The target is a D-2-hydroxyacid dehydrogenase from Myxococcota, possibly just one domain of it.

Target sequence: MRILVIARSRDPHRQAEALRAGLGLTLRGATVEVVVDEPLLTPLAVRSAETLRAFGHIVGAAELAAALERADVVEVWT

Starting minibinder: SNLSEAEKELVQKLKRIYRVSEQEARNFIAVLKKLFLVPGATREEIVEDGMGVLAAFAVHTGIAGLVTEEDKEEVRKVLKKILKEL

In silico complex, binder last:
């Protein structure tokens, strides 16, 4: 299962929470893609993104249409 | 690979407190070890990062309201033991 997390908030808290939620989803074995606006706003967001990428998950500013086509499930974080 | 005694303790606590499977607990340990490798983070920051991942998982699975502050402190203590041994 591939889960897309869309997290374009400019709020540092919301961005970091979305990335942490992405890591939480991986505990159940999901493949995760997180679409965020760059730059990452906090050290917590950076650490979370680096950890997701280290496991082979996609994090970054992707073309949304392509990401939506890849996803089985979409979560939007505002 | 074989879990340390502290890691075995964590698996048991996560199964009881966060209602995870053994595999989900092992996945969390893998996440924690990767968080530890990120440059510049203190052990205290990594413990809180790990607690945040568990909190997000608990919200996602609908059990966040069942995890007490005492439960969280139990888990935090074991995370500190694990990180000290890495």
């Amino acid at each position: 299962m591939r889960i897309l997390v869309i997290a374009r908030s400019r709020d540092p808290h919301r961005q970091a929470e979305a990335l942490r939620a992405g890591l939480g989803l991986t505990l159940r074995g999901a493949t995760v893609e997180v679409v965020v606006d760059e730059p990452l706003l906090t050290p917590l967001a950076v650490r979370s993104a680096e950890t997701l990428r280290a496991f082979g998950h996609i994090v970054g500013a992707a073309e949304l249409a392509a990401a939506l086509e890849r996803a089985d499930v979409v979560e939007v974080w505002t | 690979s074989n879990l340390s005694e502290a890691e075995k303790e964590l698996v048991q606590k996560l199964k009881r407190i966060y209602r995870v499977s053994e595999q989900e607990a092992r996945n969390f340990i893998a996440v924690l070890k990767k968080l530890f490798l990120v440059p510049g983070a203190t052990r205290e920051e990594i413990v809180e990062d790990g607690m945040g991942v568990l909190a997000a998982f608990a919200v996602h699975t609908g059990i966040a309201g069942l995890v007490t502050e005492e439960d969280k402190e139990e888990v935090r203590k074991v995370l500190k033991k694990i990180l000290k041994e890495l």

All structures here are generated by a model, and every effect on binding is predicted from them, not measured.

## Mutant 1: K34I

Lys34, on the binder's second helix, rests against the target's Ala54 and Phe55. In the model, K34I renders the binder less sticky toward the target. Isoleucine keeps Phe55 and picks up Thr51 but loses Ala54. A short, branched side chain may cover this patch less well than a long, flexible one with a polar tip. The starting sequence remains the working design.

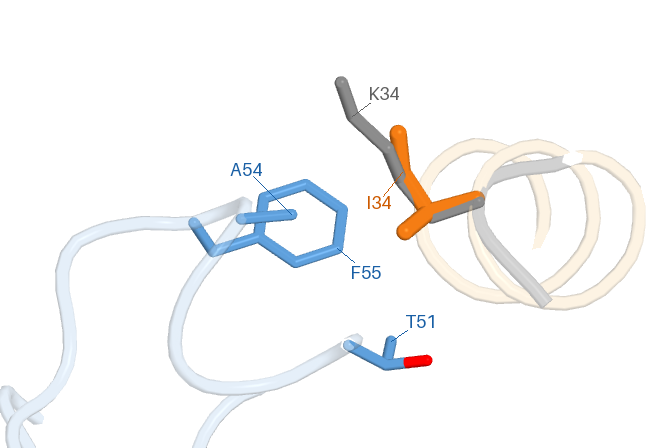
K34I beside the target's Thr51, Ala54 and Phe55, with the old side chain gray, the new one orange and target residues blue. These views use one predicted model apiece and draw its polar contacts as dashes; the text goes by what most predictions agree on, which may be fewer bonds.

## Mutant 2: K84E

Lys84 sits on the binder's fourth helix and has no lasting contact with the target. K84E likely leaves complex formation unaffected. Glutamate makes no steady contact either, which probably explains why even a charge reversal goes unnoticed. The swap is not kept.

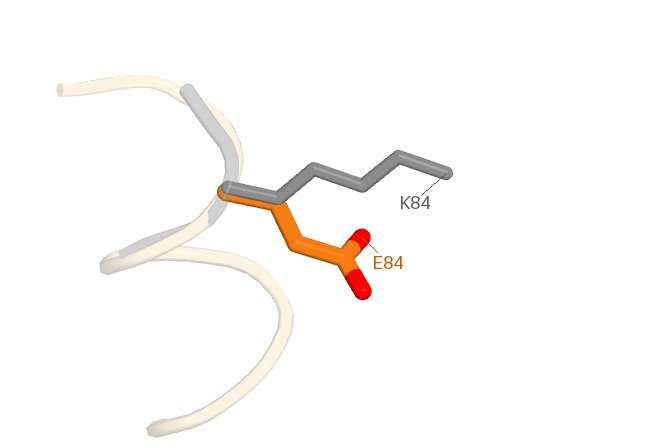
K84E, with no target residue near enough to draw.

## Mutant 3: E24Q

Glu24, on the binder's second helix, lies against the target's Arg28 and forms a salt bridge with it. For this binder, E24Q is predicted to hinder binding severely. Gln24 only grazes the target's Leu27 and Arg28, and the bridge is gone. Glutamine is nearly the same shape as glutamate, so the negative charge is probably what matters. Glu24 stays.

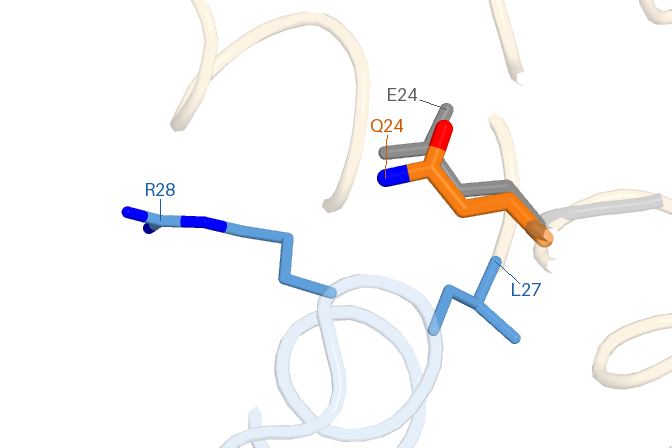
E24Q with the target's Leu27 and Arg28.

## Mutant 4: V38K

Val38, in the loop after the binder's second helix, leans on the target's Arg47. Per the model, V38K probably impairs recognition of the target a great deal. Lysine does reach the target's Glu50 and hydrogen-bonds to the backbone of Arg47, but a positive charge beside that arginine may cost more than these contacts return. The swap is dropped.

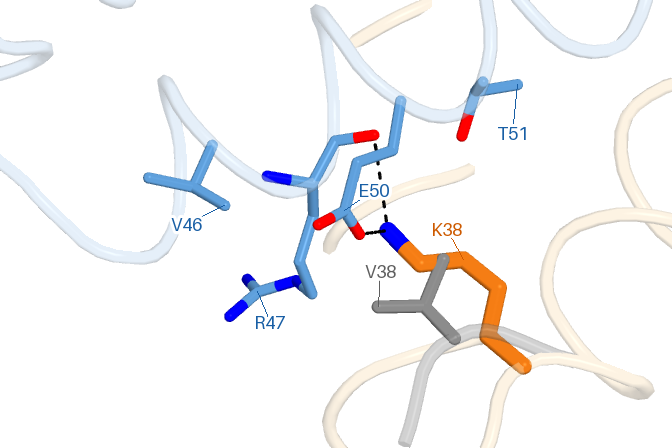
V38K with the target's Val46, Arg47, Glu50 and Thr51.

## Mutant 5: E45A

Glu45, on the binder's third helix, only brushes the target's Arg47. With E45A, the predicted association is disfavored relative to the working design. Alanine brushes Arg47 too, and the binder's Leu35 gains contact with it, so the contacts do not explain the loss. Glutamate may attract the arginine from a distance, and it is retained.

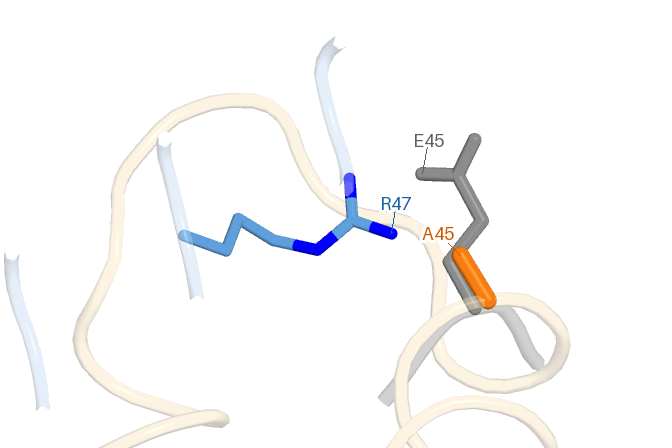
E45A near the target's Arg47.

## Mutant 6: V53W

Val53, on the binder's third helix, sits against the target's Leu23. V53W makes the binder a much poorer predicted partner than the working design. The model cannot place this mutant on the target with confidence, so its contacts are unknown. Tryptophan is plausibly too bulky for a space that suits valine, and it is discarded.

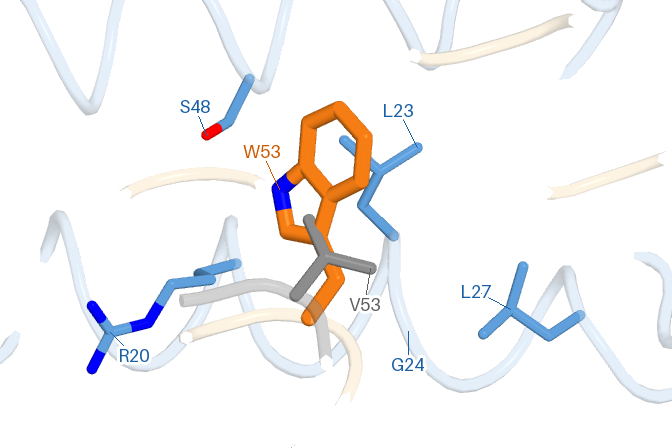
V53W with the target's Arg20, Leu23, Gly24, Leu27 and Ser48.

## Mutant 7: N27T+E45D

Asn27, on the binder's second helix, touches the target's Leu27 and hydrogen-bonds to its backbone, while the binder's Glu45 skims Arg47. In the model, N27T+E45D renders the binder less sticky. Thr27 keeps the contact but loses the hydrogen bond, and Asp45 still skims Arg47. Elsewhere, the binder's Leu35 gains Arg47 and its Val31 loses Phe55. The missing bond is a reasonable suspect, though shortening the acid could also contribute. Neither swap is kept.

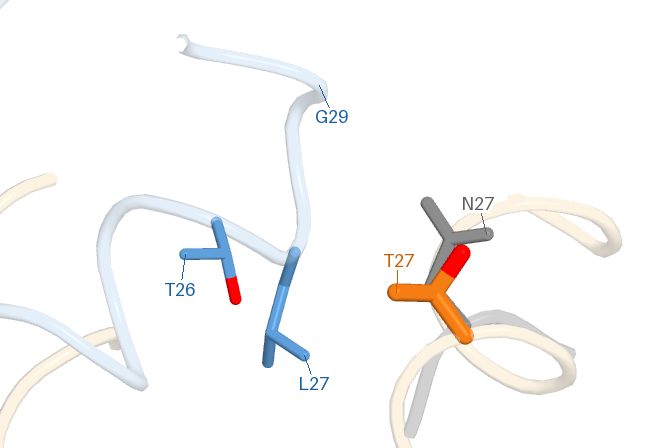
N27T with the target's Thr26, Leu27 and Gly29.

## Mutant 8: V38I+A41G

The binder's loop residues Val38 and Ala41 both rest on the target's Arg47. V38I+A41G likely favors complex formation. Ile38 spans Arg47, Glu50 and Thr51, while Gly41 hardly reaches Arg47. The binder's second helix also adjusts: Val31 trades Phe55 for Leu23, Lys34 adds Thr51, and Leu35 adds Arg47.

Isoleucine may extend the contact without the charge that lysine brought, and glycine may help the loop settle, but their contributions cannot be separated. This mutant becomes the working design.

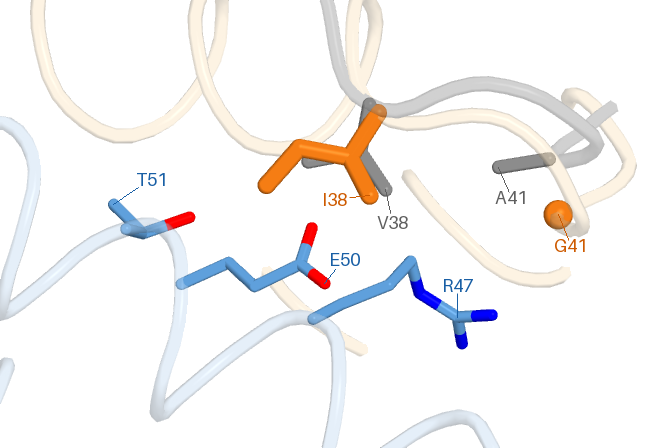
V38I+A41G with the target's Arg47, Glu50 and Thr51.

## Mutant 9: K34Q

The binder's Lys34 now lies across the target's Thr51, Ala54 and Phe55. For this binder, K34Q is predicted to help binding. Glutamine touches the same three residues, so the contacts alone give no reason. It keeps an unbranched stem and polar tip, unlike isoleucine, while shedding a positive charge that may be unwelcome on this arginine-rich face. K34Q joins the working design.

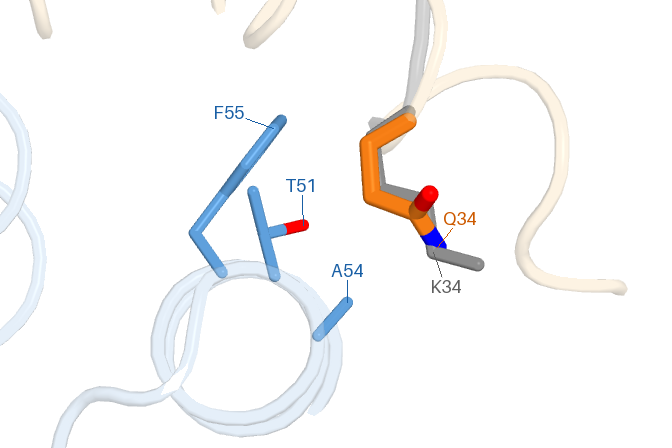
K34Q with the target's Thr51, Ala54 and Phe55.

## Mutant 10: I46M+V53A

On the binder's third helix, Ile46 meets the target's Arg47, and Val53 now meets both Leu23 and Leu27. Per the model, I46M+V53A probably impairs recognition badly. Met46 keeps Arg47, but Ala53 reaches only Leu23. The binder's Asn27 loses its contact and hydrogen bond with Leu27, Val31 moves from Leu23 back to Phe55, and Leu35 gains Leu23 and a backbone hydrogen bond to Arg47.

Alanine may underfill the space that tryptophan seemed to overfill, although methionine could share the blame. Both swaps are dropped.

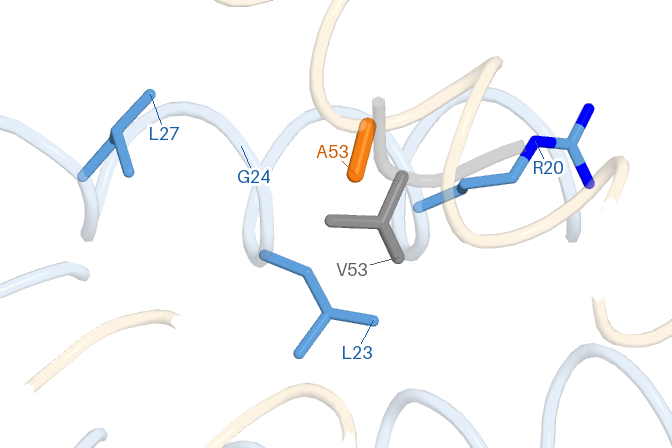
V53A with the target's Arg20, Leu23, Gly24 and Leu27.

## Mutant 11: L35Q+H60V

Leu35, on the binder's second helix, covers the target's Arg47 and Thr51, and His60, on the third, touches Leu25. With L35Q+H60V, the predicted association is strongly disfavored relative to the working design. Gln35 makes only glancing contact with Leu23, Arg47, Ser48 and Thr51, and the binder's Ile46 loses Arg47. Val60 still touches Leu25. Replacing a well-seated leucine with a polar residue looks the likelier cause, but neither swap is tested alone, and neither is kept.

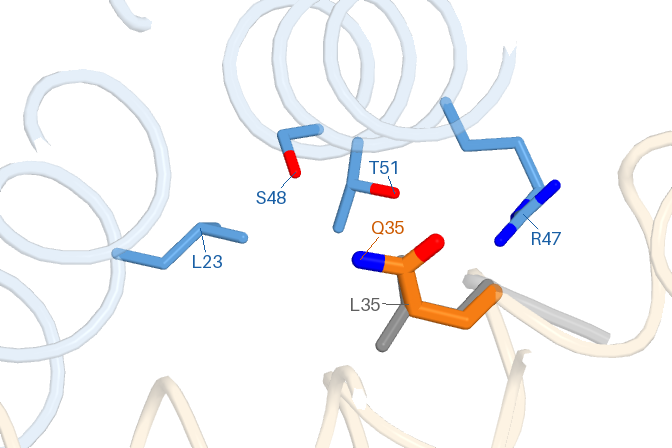
L35Q with the target's Leu23, Arg47, Ser48 and Thr51.

## Mutant 12: V20M

Val20, in the loop before the binder's second helix, makes no regular contact with the target. V20M gives a predicted binder about equivalent to the working design. The longer methionine just reaches the target's Leu27, probably too lightly to matter. Val20 stays.

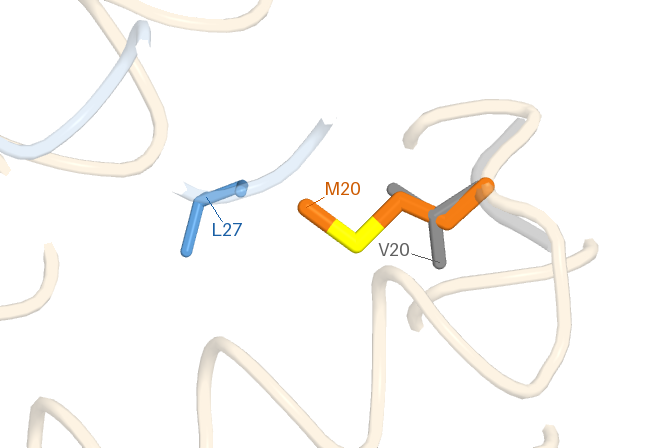
V20M near the target's Leu27.

## Mutant 13: Q34A+D49W

The binder's Gln34 covers the target's Thr51, Ala54 and Phe55. Asp49, on its third helix, touches Leu44 and forms a salt bridge with Arg47. In the model, Q34A+D49W renders the binder far less sticky. Ala34 keeps only Phe55, and Trp49 lies against Leu44 and Arg47 without the bridge. The binder's Leu35 and Ile38 lose Thr51, and its Ile46 loses Arg47.

New hydrogen bonds from the backbones of binder residues 35, 38 and 39 to Arg47 evidently do not compensate. The lost charge pair, the lost coverage or both could be responsible. The working design is unchanged.

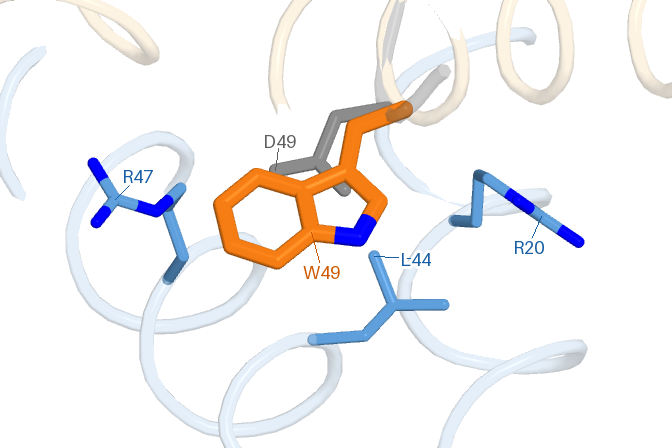
D49W with the target's Arg20, Leu44 and Arg47.

## Mutant 14: A56D

Ala56, on the binder's third helix, sits against the target's Ala21. A56D likely favors complex formation. Aspartate keeps that contact, hydrogen-bonds to the backbone of Ala21 and forms a salt bridge with the target's Arg20. Burying a carboxylate is costly unless it finds partners, and the two it finds here probably account for the gain. A56D enters the working design.

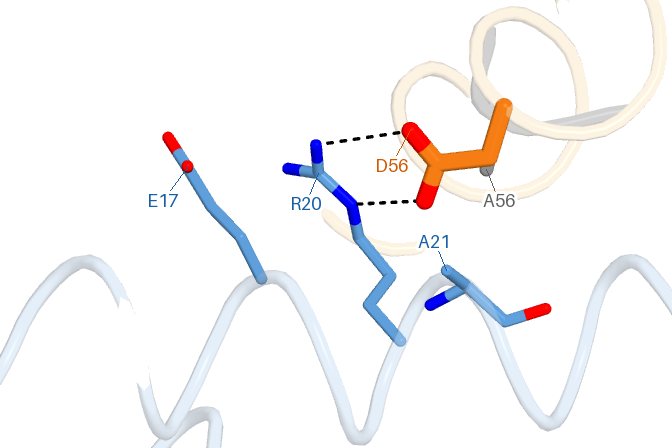
A56D with the target's Glu17, Arg20 and Ala21.

## Mutant 15: G52E

Gly52, one turn before Asp56 on the binder's third helix, lies at the edge of contact with the target's Arg20. For this binder, G52E is predicted to hinder binding greatly. Glutamate presses against Arg20 and forms a salt bridge, so the contacts alone would suggest the opposite. There may be too little room for a large side chain where the helix approaches the target. The swap is dropped.

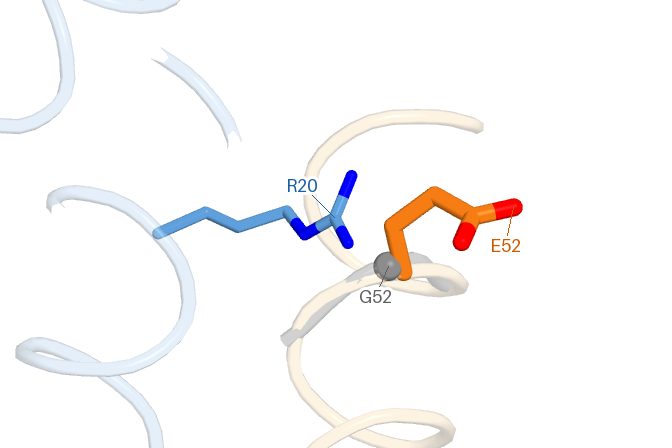
G52E beside the target's Arg20.

## Mutant 16: G52F

The binder's Gly52, just within reach of the target's Arg20, now becomes phenylalanine. Per the model, G52F probably impairs recognition severely. The ring rests on Arg20, but the binder's Asp56 loses its hydrogen bond to the backbone of Ala21. A charged and an aromatic side chain both fare poorly here, which points to crowding as the shared cause. Gly52 stays.

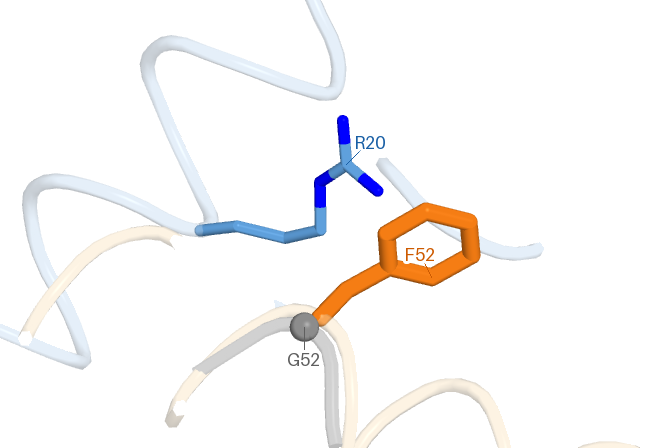
G52F beside the target's Arg20.

## What this target wants from a binder

The best design is mutant 14, which carries K34Q+V38I+A41G+A56D. It has a confidently modelled interface and is predicted to bind far better than the starting sequence.

Final minibinder: SNLSEAEKELVQKLKRIYRVSEQEARNFIAVLKQLFLIPGGTREEIVEDGMGVLADFAVHTGIAGLVTEEDKEEVRKVLKKILKEL

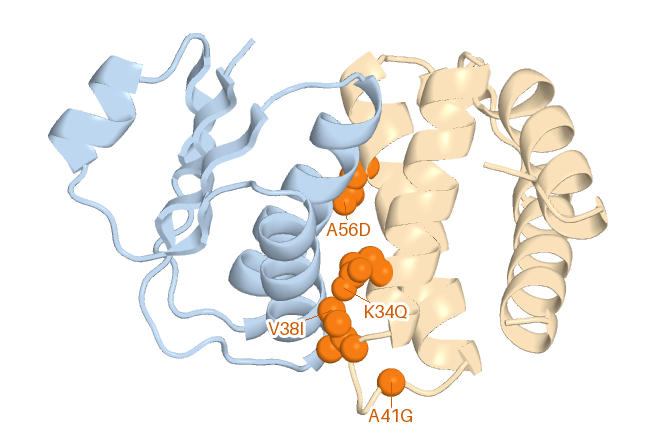
The whole final complex, with the target pale blue, the binder pale orange and side chains that differ from the start as orange spheres.

The predictions favor acidic binder residues facing three target arginines: Glu24 with Arg28, Asp49 with Arg47, and Asp56 with Arg20. Single swaps support positions 24 and 56, while position 49 is changed only in a pair.

Between these, the predictions favor moderately sized hydrophobic side chains. The binder's Val31 and Val53 meet the target's Leu23, and its Phe28 and Phe57 meet Leu27, although only position 53 of these is varied. The binder's Leu35, Ile38 and Ile46 gather around the target's Arg47, with glycine at 41 adopted alongside Ile38. Neutral amides suit two other binder positions: Gln34 over the target's Thr51, Ala54 and Phe55, and Asn27 at the backbone of Leu27.

The predictions argue against removing the acid at binder position 24 or 45, putting isoleucine at 34 or lysine at 38, and adding bulk at 52 or 53. The swaps at 20 and 84 change little. An extra salt bridge or hydrogen bond appears to pay only where the side chain also fits.